Mutating a nanobody against a Bacillaceae histidine phosphatase family protein

Target sequence: MDCYVAVTLFRHGITQANREQTYLGWYDVPITEYAHKTLKALQSSMPSYDYCLSSDLARCRQTVEILCPNLKHMESDAFREMHFGQWEFKTYADLCQDKTYQNWLSDPFSKRPPDGECFADMEKRVMIGWQSLTKTIHHAGHREVLLVTHGGVIRLLLTKLADEARHFWEWQVPHGSGIRLCWTYHNWREGGRCTSLQVVPTMGNENG

Starting nanobody: EVQLVESGGGLVQAGGSLRLSCVASGIFNIFIAVAWYRQPPGNERDWVATIAFFGTYYADSVKGRFTVSRDNAKNTLYLQMNSLEPEDTATYYCWDDWIDIWGQGTLVTVSS

The two are predicted to dock like this:
Amino acid sequence: MDCYVAVTLFRHGITQANREQTYLGWYDVPITEYAHKTLKALQSSMPSYDYCLSSDLARCRQTVEILCPNLKHMESDAFREMHFGQWEFKTYADLCQDKTYQNWLSDPFSKRPPDGECFADMEKRVMIGWQSLTKTIHHAGHREVLLVTHGGVIRLLLTKLADEARHFWEWQVPHGSGIRLCWTYHNWREGGRCTSLQVVPTMGNENG
Amino acid sequence: EVQLVESGGGLVQAGGSLRLSCVASGIFNIFIAVAWYRQPPGNERDWVATIAFFGTYYADSVKGRFTVSRDNAKNTLYLQMNSLEPEDTATYYCWDDWIDIWGQGTLVTVSS
Repeated sequence: MDCYVAVTLFRHGITQANREQTYLGWYDVPITEYAHKTLKALQSSMPSYDYCLSSDLARCRQTVEILCPNLKHMESDAFREMHFGQWEFKTYADLCQDKTYQNWLSDPFSKRPPDGECFADMEKRVMIGWQSLTKTIHHAGHREVLLVTHGGVIRLLLTKLADEARHFWEWQVPHGSGIRLCWTYHNWREGGRCTSLQVVPTMGNENG
Repeated sequence: EVQLVESGGGLVQAGGSLRLSCVASGIFNIFIAVAWYRQPPGNERDWVATIAFFGTYYADSVKGRFTVSRDNAKNTLYLQMNSLEPEDTATYYCWDDWIDIWGQGTLVTVSS
């Protein structure tokens, strides 16, 4: 099918904070050295992008710099992960006896971590960012776009933009991988859902 | 290195029940976002259920029959499967979304 505009939603490389199973939203940590090497190996199999952007957190900036080395990338705080506030960099074990945390687990859509975001706050922020991105694409005529962001943001955008009916958590996007969304001209211009999805990197692309 | 190990699979007759376990080795907190998937013979891996900070979610095909739960003290995720059907025959995997690891799987065979 014709792909008029493609946007790749790419999840940053894994961090040590991920491996330690801490809540990781706005806490700013780099990707691991292993993730750096893995992403570098993927670079030659990625499309030639004409516009690259990331969330402004280090793990996303580092990832986009590896994947899109020939263009100056743009950064946006609209595409940050959910803000976990005072729970940033803490584990379940650190928090499990806290009553505020227990209450949040029962209703995380409407309740906030102290100094953080509920799901609705993140949804509004991300969708404003998406609207701004679509305006940039329209005005500049970009056709192959890379957005490096976070797991929650990618799942939210897929729920809003993909033509497939999947539950939020049904979308599987490992660290250092992504999903390329393609729109026909008509669907893009009318603000419709994308017409195809492709996992990135592709499975048949094994380089020695 | 952290590993996830599933157990509890086996042969069961239609209408029966099984409880699967997924145990994390090493220093591990599996309770941020963790899921069960299954791969029927000759087919792709399908999502079954997720337990995460937004609550617990199930694929339509298993809702009402399967229950996911966790035991924080044992670093263990459970899948209680009731009213099993031959179509539930698959290798069942646990997946941790935070650290990008799969377990090795446990085979469930439901005979008619």

The site comprised target residues R11, I14 and N18 to Y23, together with Y92, L105 to F109, R155 and H167 to H175. Nanobody CDR1 lay against target Q21, CDR2 gathered around W169, and CDR3 reached both arginines, R11 and R155. Numbering runs sequentially along each chain, without an antibody scheme, and mutations always refer to the nanobody. All structures and binding changes here were computed, and none was observed experimentally. Each variant was made from the best design so far, called the reference.

1. F28W and I30V altered CDR1, where F28 rested on target Q21 and I30 grazed it. The modelled interface deteriorated. W28 only brushed Q21, V30 brushed Q21 and Y92, and nanobody D96 lost its hydrogen bond to Q21. The larger ring may have fitted poorly beside this glutamine.

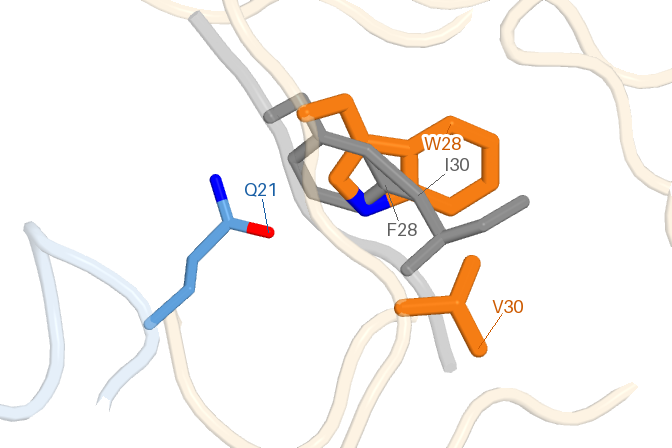
I30V and F28W near target Q21, with old side chains gray, new ones orange and target residues blue. Dashes in these pictures mark polar contacts in a single prediction; only those that persist from model to model count as bonds in the text.

2. F53V, F54Y and Y57I changed three CDR2 aromatics that all touched target W169. F53 also met F84 and W104, while F54 met M82, P108, F119 and F168. The variant came out far behind in the prediction. It could not be placed reliably on the target, so no contacts explained the loss.

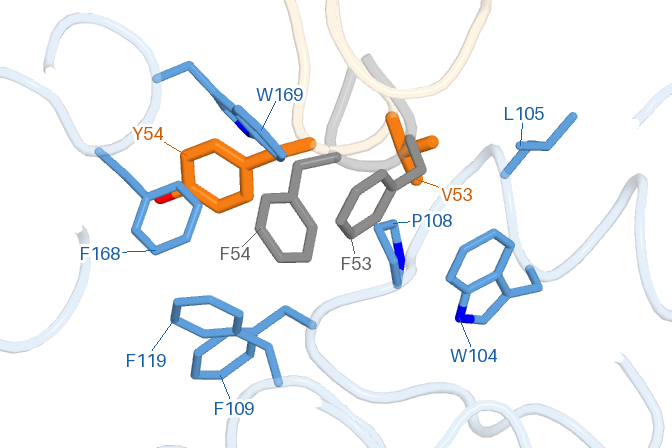
F54Y and F53V near target W104, P108, F168 and W169.

3. I30F, F53L and D97N replaced a marginal contact with target Q21, a ring against F84, W104 and W169, and an aspartate paired with R11 and R155. The combination was predicted to be very damaging. No dependable binding arrangement emerged. Neutral asparagine cannot form salt bridges, which was one plausible cause.

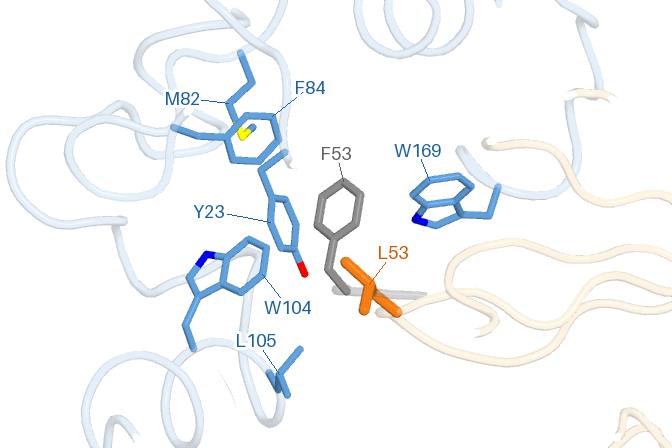
F53L near target F84, W104 and W169.

4. F28L, D96S and D97P affected the packing of F28 on target Q21, the hydrogen bond from D96 to Q21, and the salt bridges of D97. The modelled interaction became much weaker, and the nanobody's position was uncertain. Two negative charges had gone from a loop facing arginines, and proline may also have distorted it.

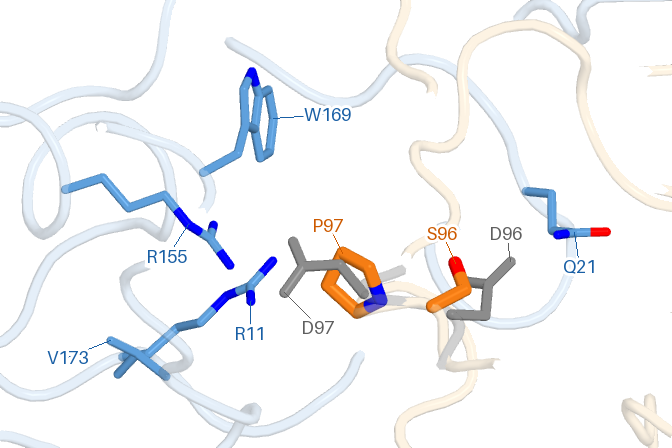
D97P and D96S, overlaid on the reference pose, near target R11, Q21 and R155.

5. F28L and F53Y, at the rings touching target Q21 and W104 respectively, were combined with D100H. D100 had lain against target P174 and H175, hydrogen bonding to both the backbone and side chain of H175. The prediction put this variant far behind, with no trustworthy placement. Histidine might have disrupted those bonds, but its effect was not isolated.

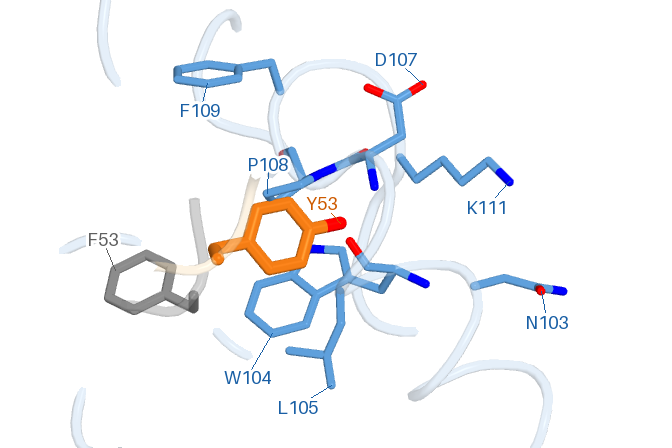
F53Y, overlaid on the reference pose, near target W104, L105 and P108.

6. I30V, Y57W and W98N spanned all three loops. I30 had skimmed target Q21, Y57 had leaned on W169, and W98 had covered N18 and Q21 while bonding to the T22 backbone. The modelled interface improved, and this variant became the reference. V30 reached target Y92, W57 bridged F109 and W169, and N98 hydrogen bonded to Q21 and the N18 backbone. A compact amide plausibly suited this polar stretch, although the three mutations shared the credit.

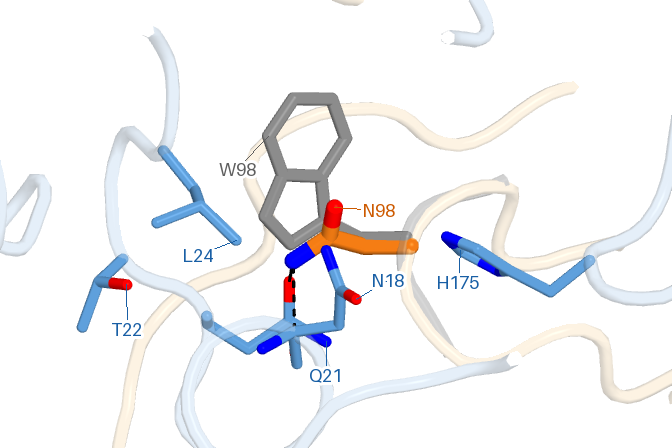
W98N near target N18, Q21 and T22.

7. N29F, F31I and I32F remodelled CDR1. N29 had touched target Q21 and bonded to the E20 backbone, F31 had grazed Q21, and I32 had sat against Q21, T22 and Y23. The modelled interface deteriorated sharply. The nanobody shifted, leaving F29 without a stable partner, I31 on target W104 and P108, and F32 on E81, F84 and G152. These new contacts apparently could not replace the original hold around Q21.

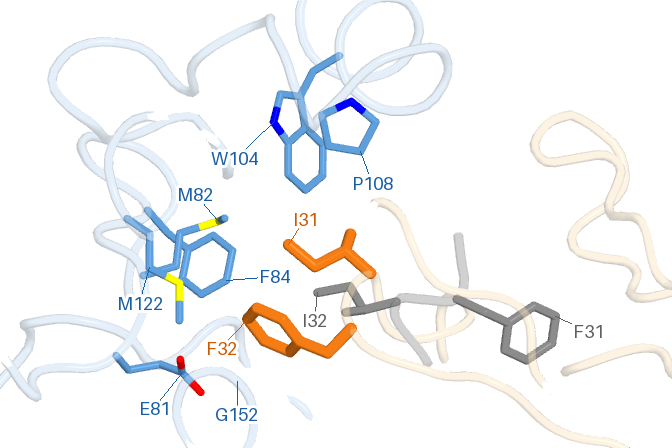
I32F and F31I near target E81, F84, W104 and P108, with the reference overlaid on the new pose.

8. I32V, G55A and N98R changed the isoleucine on target Q21 to Y23, a glycine just reaching L105, and the asparagine bonded to N18 and Q21. The modelled interaction got much weaker. V32 retained only Y23, and A55 found no lasting contact. R98 bonded to the Q21 and T22 backbones, but nanobody N29, W47 and W95 each lost a contact. Shortening residue 32 while lengthening residue 98 may have unsettled the fit.

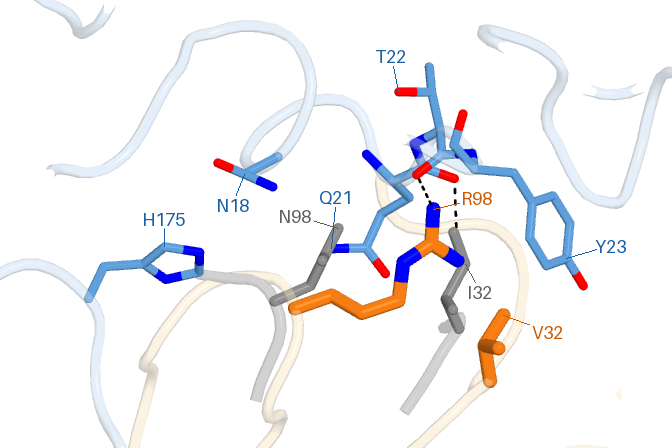
N98R and I32V near target N18, Q21, T22 and Y23.

9. F53G and F54S removed two rings from a broad hydrophobic patch including target W104, P108, F168 and W169, while I99N replaced a residue lying on R19. The set was predicted to be advantageous and became the reference. G53 grazed target L105, S54 rested on it, and N99 stayed on R19. Nanobody I32 gained a backbone hydrogen bond to Q21, N98 packed against Q21, and W47 reached W169. Despite their many contacts, the rings may have kept the rest of the nanobody from seating well.

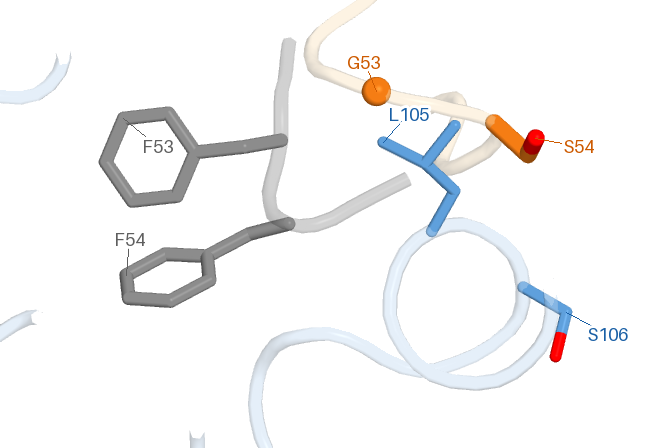
F54S and F53G near target L105 and S106, with the reference overlaid on the new pose.

10. F31Y and Y58F altered residues at the fringes of target Q21 and H167, respectively, and N99Q lengthened the side chain on R19. This variant fell far behind in the prediction. Y31 met target Y92, F58 had no persistent contact, and Q99 moved to Q21. Nanobody W57 gained a hydrogen bond to H167, but N29 and I32 lost theirs to E20 and Q21. Disturbance of CDR1 was a likely cost.

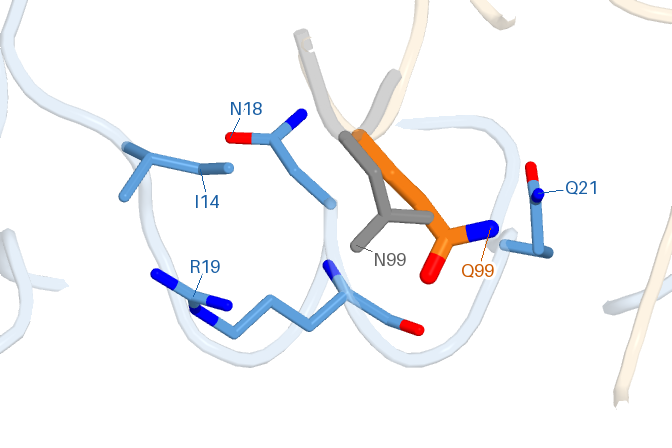
N99Q near target N18, R19 and Q21.

11. A33V and A52L enlarged two alanines that touched target W169. The modelled interaction got stronger, and the pair was carried into the reference. V33 stayed on W169, while L52 reached P108. Nanobody N99 gained a hydrogen bond to the R19 backbone, although N98 lost its bond to N18 and I27 left Q21. The larger aliphatic groups probably filled hydrophobic space, perhaps some vacated by the CDR2 rings.

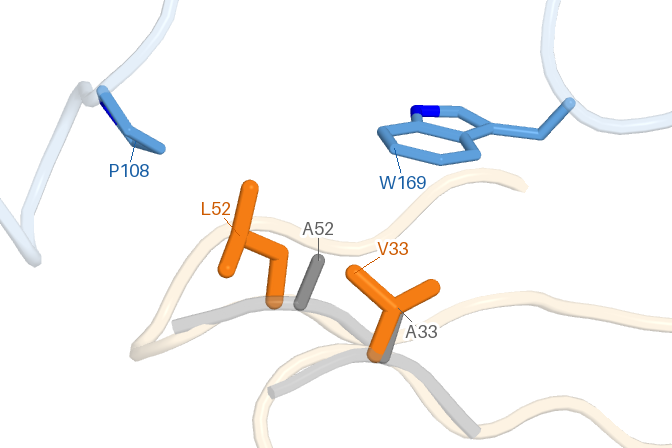
A52L and A33V near target P108 and W169.

12. G55A, W57Y and N99T changed the glycine beside target L105, the tryptophan across F109, H167 and W169, and the asparagine bonded to R19. They were predicted to be tolerated, with essentially no change, so the reference stood. A55 touched P108 and formed a backbone hydrogen bond with L105. Y57 lost F109, T99 made only faint contacts, and nanobody W95 left P174. Gains and losses may have cancelled.

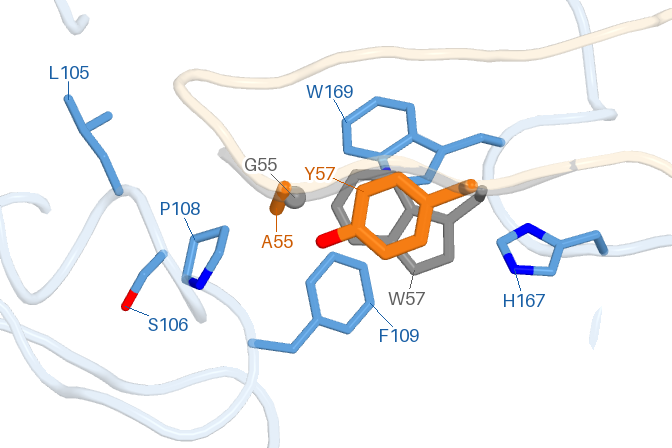
W57Y and G55A near target L105, P108, F109 and W169.

13. G53D, W95Y and N98R replaced residues that skimmed target L105, lay on Q172 and P174, and touched Q21, respectively. The prediction showed severe damage, and no reliable complex was obtained. A charge beside hydrophobic residues or the long arginine could have been responsible.

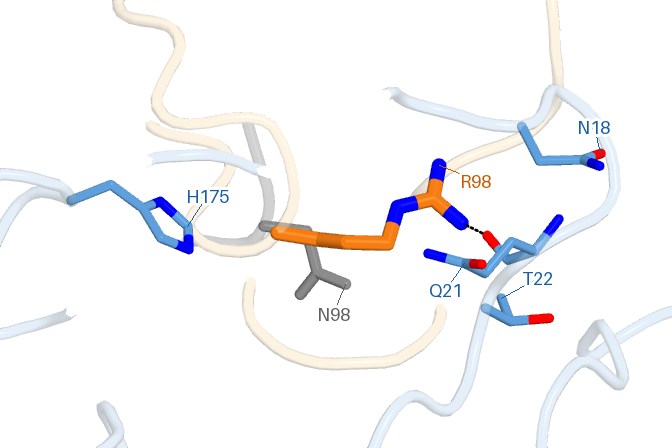
N98R near target N18, Q21, T22 and H175.

14. T50G, N98Y and N99S altered the threonine on target W169 and the asparagines on Q21 and R19. The modelled interface deteriorated greatly. With the binding orientation unresolved, the cause remained unclear, though glycine left no side chain to support W169.

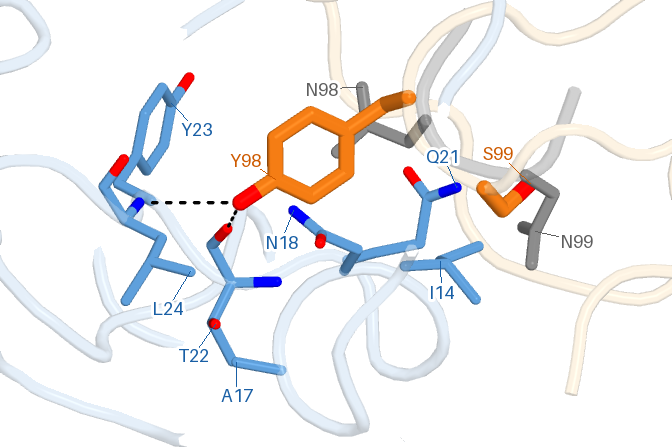
N98Y and N99S near target I14, N18, Q21 and T22.

15. F31P, W57Y and N98G changed the ring grazing target Q21, the tryptophan on F109, H167 and W169, and the asparagine against Q21. The variant came out level in the prediction and was not kept. P31 packed on Q21, Y57 again lost F109, and G98 made only light contacts. Nanobody L52 moved from P108 to W104 and L105, while S54 and N99 lost hydrogen bonds. Neither the F109 contact nor the side chain at 98 appeared essential.

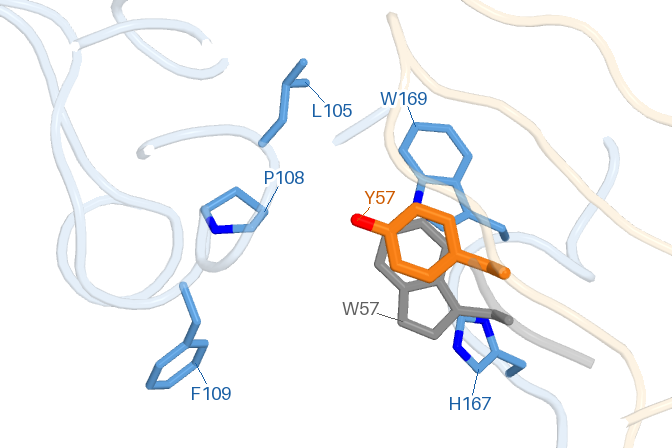
W57Y near target F109, H167 and W169.

The best design was variant 11, which carried I30V, A33V, A52L, F53G, F54S, Y57W, W98N and I99N. It came out far ahead of the start in the prediction, with a confidently modelled interface.

Final nanobody: EVQLVESGGGLVQAGGSLRLSCVASGIFNVFIVVAWYRQPPGNERDWVATILGSGTWYADSVKGRFTVSRDNAKNTLYLQMNSLEPEDTATYYCWDDNNDIWGQGTLVTVSS

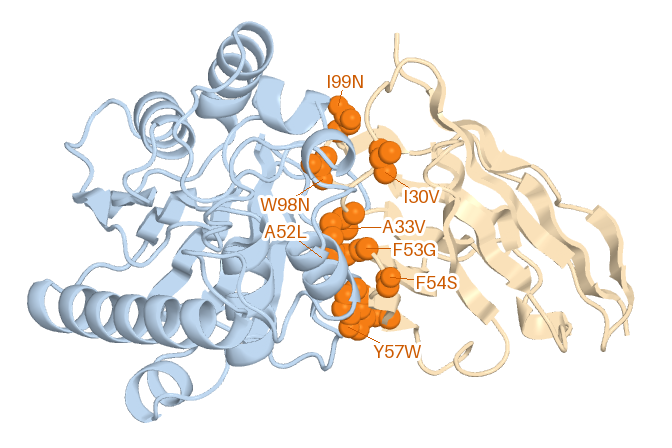
The final complex, with the target pale blue, the nanobody pale orange and mutated side chains as orange spheres.

The predictions favored a binder with two kinds of surface. On the polar side, nanobody D97 paired with target R11 and R155, D100 bonded to H175, and N29, I32, D96 and two compact asparagines at 98 and 99 held the stretch from R19 to Y23. On the hydrophobic side, nanobody V33, W47, T50 and an aromatic at 57 surrounded target W169, with L52 on P108 and small residues at 53 and 54. Nanobody V30 and N72 met target Y92, while W95 and W102 covered Q172.

The predictions argued against removing the CDR3 aspartates, resizing I32, or placing arginine or tyrosine at 98, although each was tested only alongside other mutations. They favored side chains that preserved the hold around target Q21 and W169 over those that simply made more contacts.